# Substitutions in a nanobody against a bacterial nucleotidyltransferase domain protein

## Starting design

The starting design is a 118-residue nanobody (VHH), modelled against a bacterial polymerase beta nucleotidyltransferase domain-containing protein, possibly just one domain of it.

Target: MRIVTTQYVGQLKTDPLPGDKTTLEDRSLAQITAILAEAFQDKSCSFYLFGSRATGTNNPVSDFDIAIETADDISGELSLAREHLEESNIPYIVDLVDLQATSSEFASKVQQEGFVLWRN

Starting nanobody: EVQLVESGGGLVQPGGSLRLSCAASGYTIIGFSMGWYRQAPGKGREFVAAISTGGSTNYADSVKGRFTISRDNSKNTVYLQMNSLRAEDTAVYYCAALLEGLNRAIYWGQGTQVTVSS

Predicted structure:
């Protein structure tokens, strides 16, 4: 059984909980989201969190592994996003993966085990 | 850093209407779900309405049919149109930005007071 925290697949709950404390991890993910949303605003994409943070097997210093599902050529957007992430004060390594550049087996695994963070 | 600033609150009679605005700065709201929450004196903060990145909406049962949430990404702003207001709608209304996949509010505004009273 995969250990997962409080995560949900692209669907709003009826009662988002007031009072939850914002962690450095959460603030960092919000910064990542903002950078990616800006860079990819003109592209049709789905963004997945995958890897140890998605399965709940991460430690405090684990990378953020973000996969991008799209039919579009995103080479320019990907380059821009990586540059902005590098220039940011985010205290984690952020790995961006274009699922088009991976095997179909890997892409399927990401979609099964990962979380949809949002869709453009 | 995202800053969320609510406006449009005030004193209104029962049956009246108000439109709340929430202007975001620092980052685009495109990647975030946006929501409205409220807190009446002596009570916990409760969910009112949310709008996803794709525009899908969700409402608390107590406000369905009376309140409408909308977003204008080009203005980096989210709105709450409140119609047919009742005394029980009296509260401080807070805007929030949510990480959609986690359904967790990350940024909160300072709140705007809505008072429904004769």
């Amino acid at each position: 059984m995969r250990i997962v925290t409080t995560q949900y697949v692209g669907q709003l709950k009826t009662d988002p909980l007031p009072g939850d404390k914002t962690t450095l991890e959460d603030r960092s993910l919000a910064q990542i989201t903002a950078i990616l949303a800006e860079a990819f605003q003109d592209k049709s994409c789905s963004f997945y969190l995958f890897g140890s943070r998605a399965t709940g097997t991460n430690n405090p210093v684990s990378d953020f592994d973000i996969a991008i599902e799209t039919a579009d050529d995103i080479s320019g957007e990907l380059s821009l996003a990586r540059e902005h992430l590098e220039e940011s004060n985010i205290p984690y390594i952020v790995d961006l993966v274009d699922l088009q550049a991976t095997s179909s087996e890997f892409a399927s695994k990401v979609q099964q085990e990962g979380f949809v963070l949002w869709r453009n | 850093e995202v800053q969320l600033v609510e406006s449009g609150g005030g004193l209104v009679q029962p049956g009246g209407s108000l439109r709340l605005s929430c202007a975001a700065s620092g980052y685009t709201i495109i990647g975030f779900s946006m929501g409205w929450y409220r807190q009446a004196p002596g009570k916990g903060r409760e969910f009112v309405a949310a709008i996803s990145t794709g525009g899908s909406t969700n409402y608390a049962d107590s406000v369905k049919g009376r309140f409408t949430i909308s977003r204008d990404n080009s203005k980096n702003t989210v709105y709450l149109q409140m119609n047919s207001l009742r005394a029980e709608d009296t509260a401080v209304y807070y805007c929030a930005a949510l990480l959609e996949g986690l359904n967790r509010a990350i940024y909160w505004g300072q709140g705007t007071q809505v008072t429904v009273s004769s």

Numbering is sequential along each chain and follows no antibody scheme. All structures and binding effects described here are computed, not measured.

The nanobody lies along a helical stretch of the target. Its CDR1 residues Y27, T28, I30 and F32 cover target A30, T33, A34, A37 and E38. In CDR3, L99, I106 and Y107 rest against target D26, L29 and A30, R104 forms a salt bridge with target D26, and G101 makes a backbone hydrogen bond with target strand residue L117. Framework Y37 meets target loop residue P16.

Each variant is made from, and compared with, the working design, meaning the best so far. Substitutions are all in the nanobody and carry forward only where stated.

## L98W

L98, in CDR3, has no consistent contact with the target. With tryptophan here, the variant is predicted to bind worse. It cannot be placed on the target reliably, so no contacts are available to explain the decline.

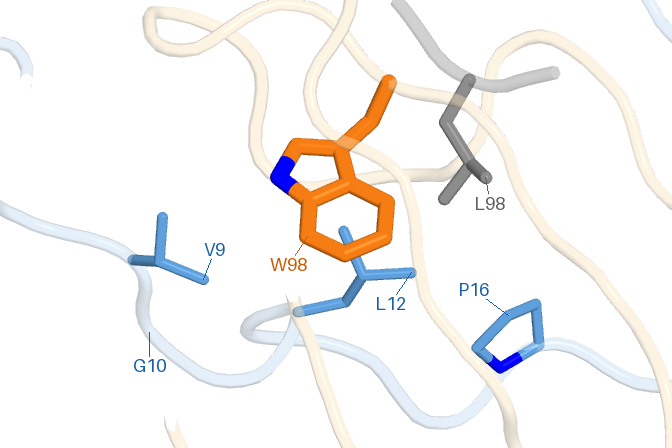
L98W near target V9, G10, L12 and P16, with the old side chain gray, the new one orange and target residues blue. These views use one predicted model apiece and draw its polar contacts as dashes; the text follows the consensus of the predictions, so the two can differ.

## G31A

G31, in CDR1, only grazes target T33, A37 and W118. The alanine variant is a better predicted binder and becomes the working design. A31 nestles against target T33 and W118, and the pose shifts. Nanobody Y27, L99 and I106 gain target I35, T33 and R27, respectively, while G101 loses its backbone hydrogen bond. The methyl group probably fills a small gap and may also steady the loop.

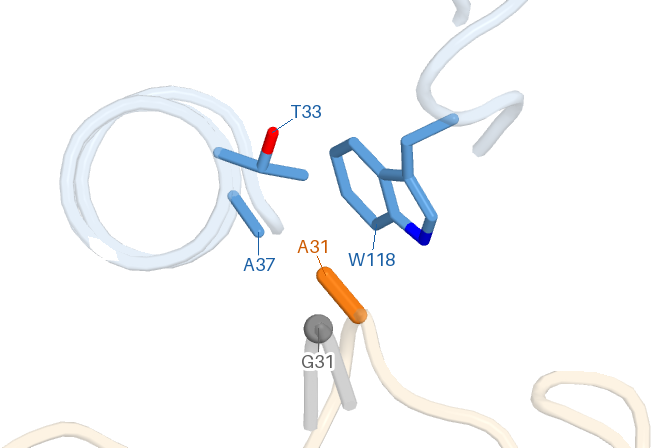
G31A with target T33, A37 and W118.

## E100Q

E100, in CDR3, lies against target V9. Glutamine, similar in shape but uncharged, gives a far poorer predicted binder with no dependable pose. The carboxylate may matter, although contact with a valine does not explain why.

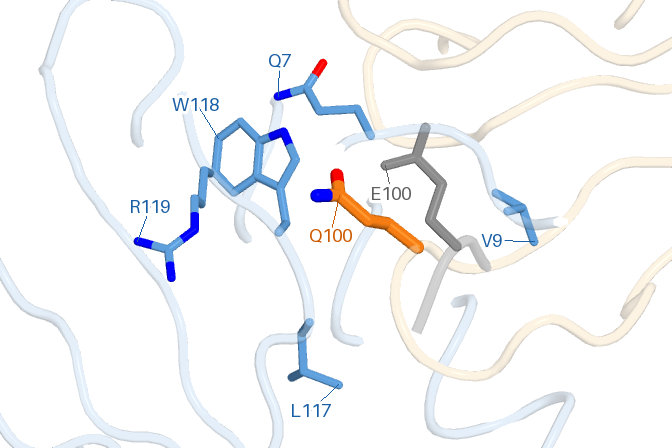
E100Q near target V9, L117 and W118.

## T53L

T53, in CDR2, contacts target W118. The leucine variant is predicted to bind better, and L53 joins A31 in the working design. It keeps the W118 contact, while nanobody A31 trades target W118 for A34. A larger, wholly nonpolar side chain probably suits the indole ring better than threonine does.

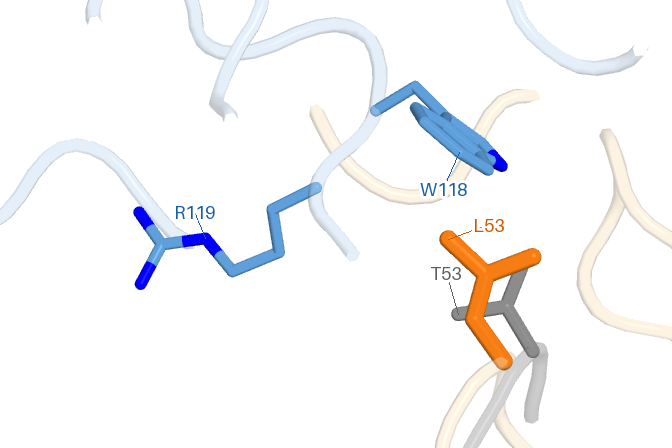
T53L with target W118 and R119.

## Y27E

Y27, in CDR1, spans target helix residues Q31, A34 and I35. Glutamate here is predicted to bind worse. E27 still reaches target Q31 and A34 but not I35, and nanobody T28 loses target E38. The likely costs are the missing ring and a negative charge placed near E38.

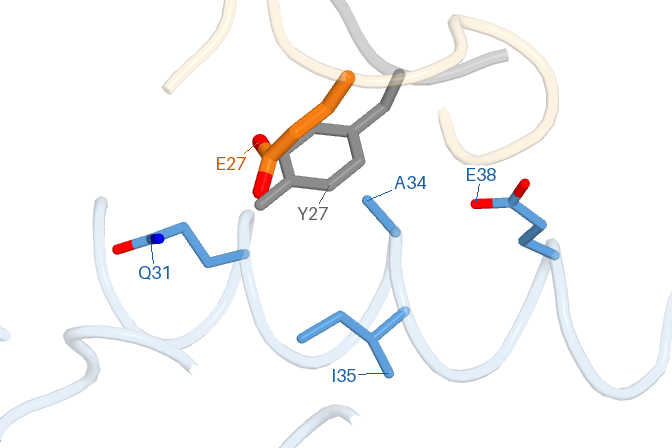
Y27E with target Q31, A34, I35 and E38.

## Y27G

Glycine removes the same tyrosine's side chain from target Q31, A34 and I35. The result is a poorer predicted binder. G27 makes no lasting contact, although nanobody E1 now meets target Q31. This suggests that the position needs a side chain to cover the helix.

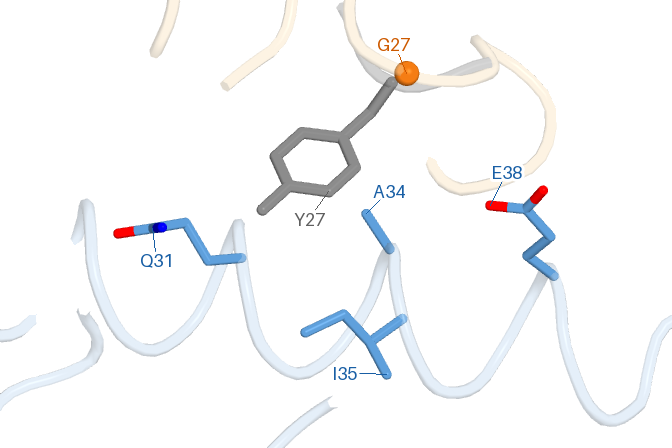
Y27G with target Q31, A34, I35 and E38.

## R104Y

R104, in CDR3, forms the salt bridge with target D26. With tyrosine, the design is predicted to bind far worse. Y104 touches target T22 and hydrogen-bonds to D26, but the pose moves and nanobody Y27 loses target I35. A neutral hydrogen bond appears to be a poor replacement for the charge pair.

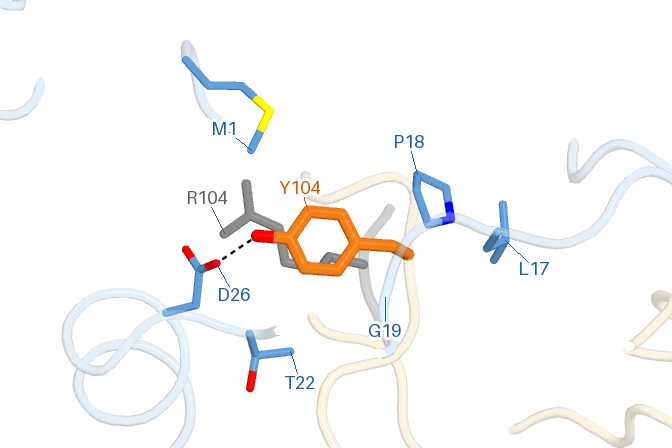
R104Y near target T22 and D26, with the old binder superposed on the new pose.

## I30R

I30, in CDR1, sits against target A37 and Q41, and its backbone hydrogen-bonds to target W118. Arginine makes a much poorer predicted binder. R30 keeps the backbone bond and adds a hydrogen bond to target N120, but gives up A37 and Q41, while nanobody T28 loses target E38. Compact nonpolar packing seems to be worth more here than the added polar contact.

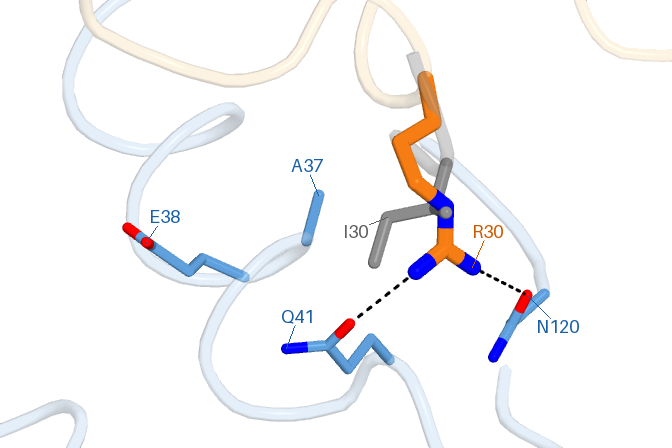
I30R with target A37, E38, Q41 and N120.

## I106P

I106, in CDR3, covers target D26, R27 and A30. The proline variant is predicted to bind much worse. Only the A30 contact survives, the pose changes, and nanobody Y27 and T28 lose target I35 and E38. Proline's shorter reach and constrained backbone plausibly unseat the nanobody along the helix.

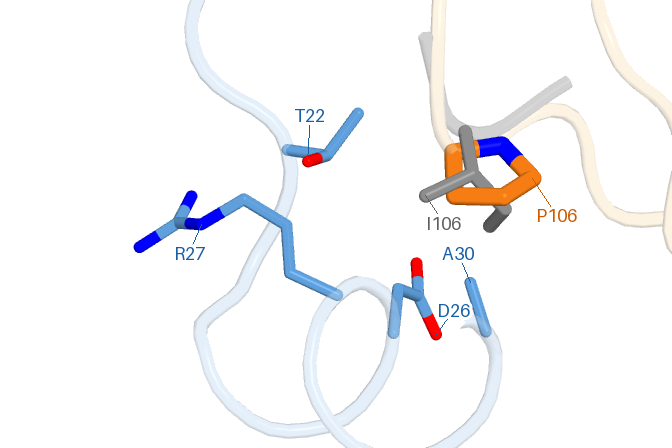
I106P with target T22, D26, R27 and A30.

## Y107W

Y107, in CDR3, rests on target A30. Tryptophan yields a far poorer predicted binder. W107 retains that contact, and the backbone of nanobody I106 even gains a hydrogen bond to target T22, so the contacts do not account for the result.

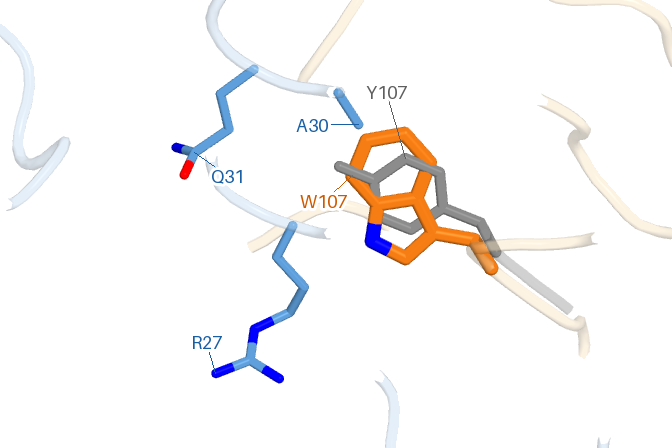
Y107W with target R27, A30 and Q31.

## L99Y

L99, in CDR3, fits against target L29, A30 and T33. With tyrosine in its place, the nanobody is predicted to bind far worse, and its position on the target becomes uncertain. A long, rigid ring with a polar tip may not fit the space that leucine occupies.

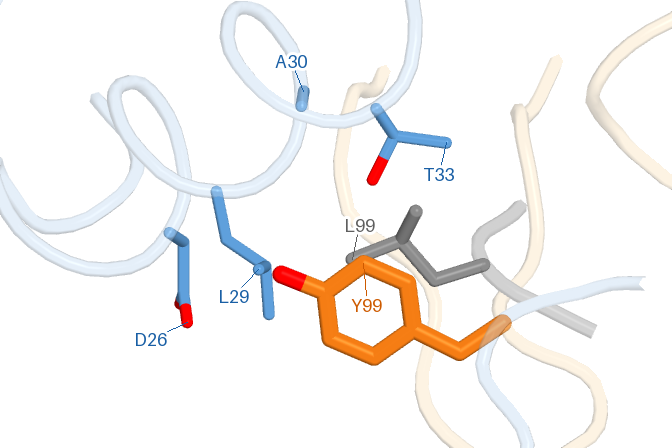
L99Y with target D26, L29, A30 and T33.

## A31G

A31 now contacts target T33 and A34, and this substitution restores glycine while keeping L53. The variant is a much poorer predicted binder and has no reliable pose. This supports a role for the methyl group, in packing or loop shape, that L53 cannot make up for.

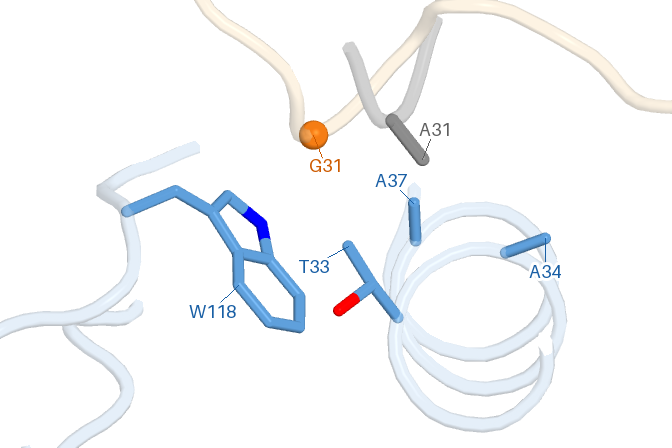
A31G with target T33, A34, A37 and W118.

## E100A

E100, still against target V9, is shortened to alanine. This variant is predicted to bind far worse and cannot be positioned with confidence. Since neither a small residue nor glutamine stands in for glutamate, the acidic group is probably needed, whether for the interface or for the conformation of CDR3.

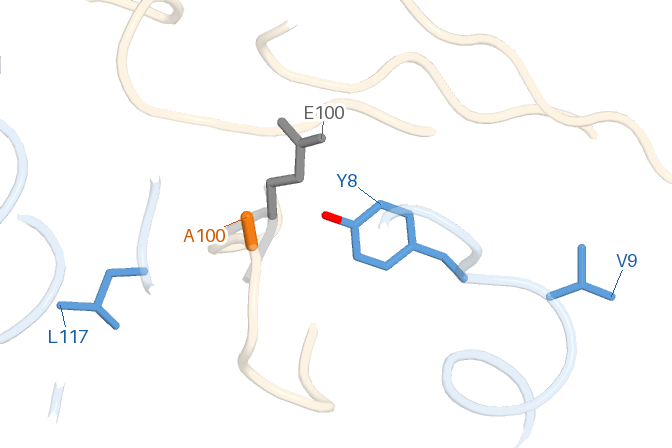
E100A near target Y8, V9 and L117.

## G101I

G101, in CDR3, only brushes target V4 and V116. Isoleucine gives a better predicted binder, and the working design now carries A31, L53 and I101. The new side chain settles among target I3, L49, F115 and L117, and its backbone hydrogen-bonds to that of target V4. Nanobody L102 gains target M1, I3 and D26, while I106 loses D26. The improvement likely comes from engaging a hydrophobic cluster that glycine cannot reach.

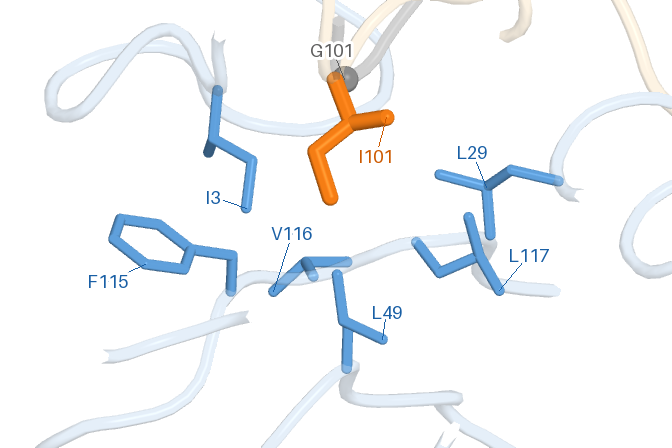
G101I among target I3, L49, F115 and L117, with the old binder superposed on the new pose.

## L98W with A31, L53 and I101

In the present working design, L98 touches target P16. Tryptophan is now predicted to bind about equally well. W98 keeps P16, and nanobody Y27 gains target Q31. Nanobody I101 gains target L29 but loses I3 and F115, and L102 also loses I3. The contrast with the earlier L98W variant suggests that tolerance of bulk here depends on the rest of the interface.

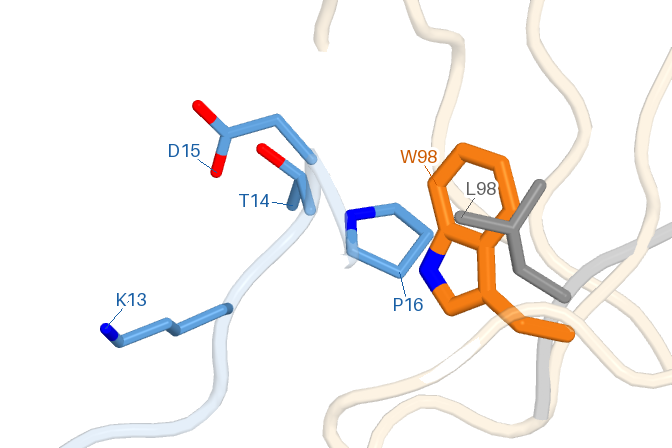
L98W with target K13, T14, D15 and P16.

## Y27H

Y27 currently lies over target A34 and I35. The histidine variant is a comparable predicted binder. H27 keeps A34 and exchanges I35 for target E38, to which it hydrogen-bonds, as does the backbone of nanobody T28. These bonds may offset the lost packing. A ring thus seems to suit this position, though glutamate and glycine were tried in an earlier background.

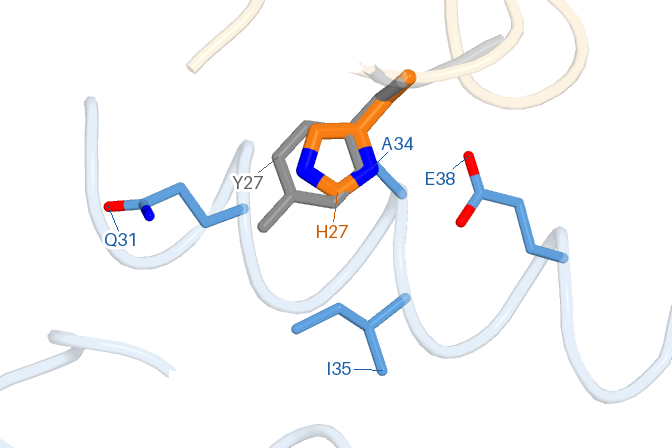
Y27H with target Q31, A34, I35 and E38.

## A105F

A105, in CDR3, touches target P18 and shares a backbone hydrogen bond with target L17. Phenylalanine leaves predicted binding essentially unchanged. F105 contacts target L12 instead, while nanobody R104 and I106 gain target T22 and D26, respectively. The gains and losses appear to cancel.

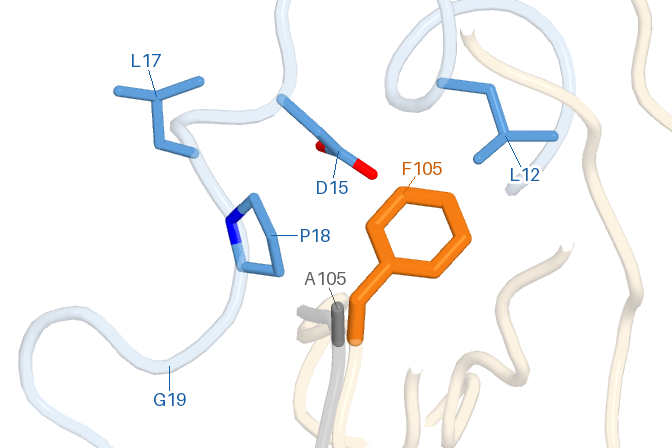
A105F with target L12, L17 and P18.

## N103G

N103, in CDR3, contacts target V4, K13 and P16 and also hydrogen-bonds to target L17, backbone to backbone. With glycine, the design is predicted to bind about as well. G103 only skims target V4 and L12, and nanobody W108 loses target P18. These loop contacts apparently contribute little on balance.

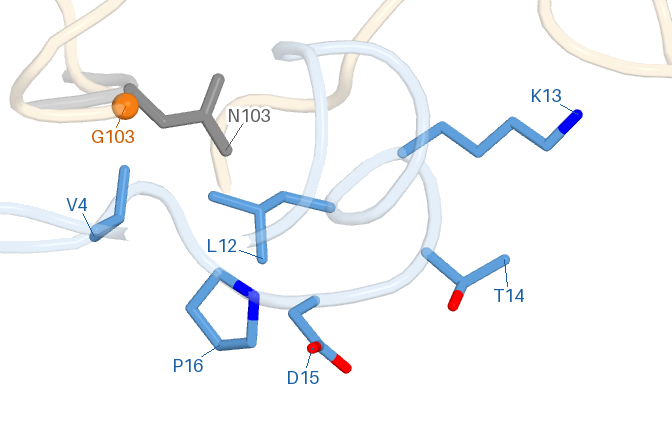
N103G with target V4, L12, K13 and P16.

## L98F

L98, against target P16, is replaced by phenylalanine. The variant is neither a better nor a poorer predicted binder. F98 leans on target L12 instead of P16, probably swapping one nonpolar contact for another of similar value.

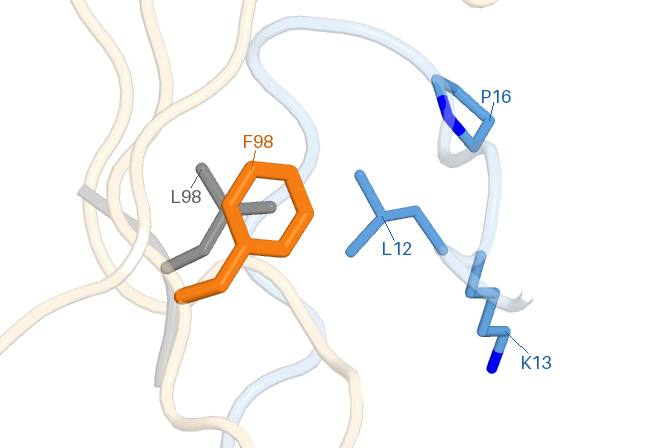
L98F with target L12, K13 and P16.

## The resulting design

The best design carries G31A, T53L and G101I. It is predicted to bind far better than the starting nanobody, and its interface is modelled with confidence.

Final nanobody: EVQLVESGGGLVQPGGSLRLSCAASGYTIIAFSMGWYRQAPGKGREFVAAISLGGSTNYADSVKGRFTISRDNSKNTVYLQMNSLRAEDTAVYYCAALLEILNRAIYWGQGTQVTVSS

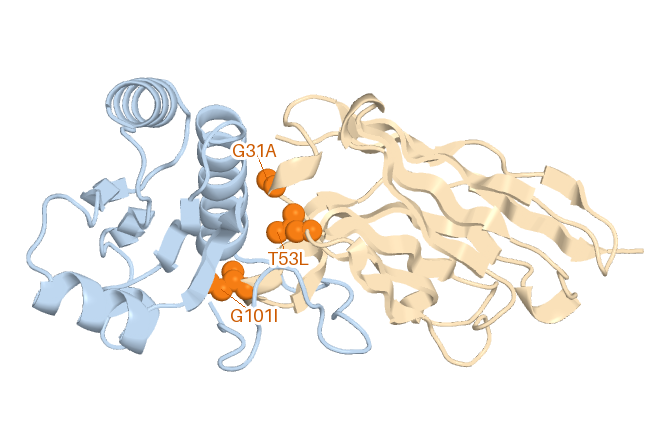
The final complex, with the target pale blue, the nanobody pale orange and the side chains that differ from the start as orange spheres.

## What the target favors

The predictions favor close, mostly nonpolar coverage of the target helix from D26 to E38. On the nanobody, this means isoleucine at 30 and 106, alanine rather than glycine at 31, leucine at 99 and tyrosine at 107. Position 27 appears to prefer a ring, either tyrosine or histidine.

Beside the helix, the predictions favor aliphatic side chains at 53, against target V9 and W118, and at 101, among target I3, L49, F115 and L117. They also favor keeping the charges of R104, paired with target D26, and E100, which in the final model hydrogen-bonds to the backbone of target G10.

Nanobody positions 98, 103 and 105, facing the target loop from L12 to P18, tolerate the changes tried once A31, L53 and I101 are present, but show no predicted gain. The changes to avoid are larger rings at 99 or 107, arginine at 30, proline at 106, glutamate or glycine at 27, and loss of the charge at 100 or 104. A new hydrogen bond does not by itself signal better predicted binding, particularly when it displaces helix packing or the salt bridge.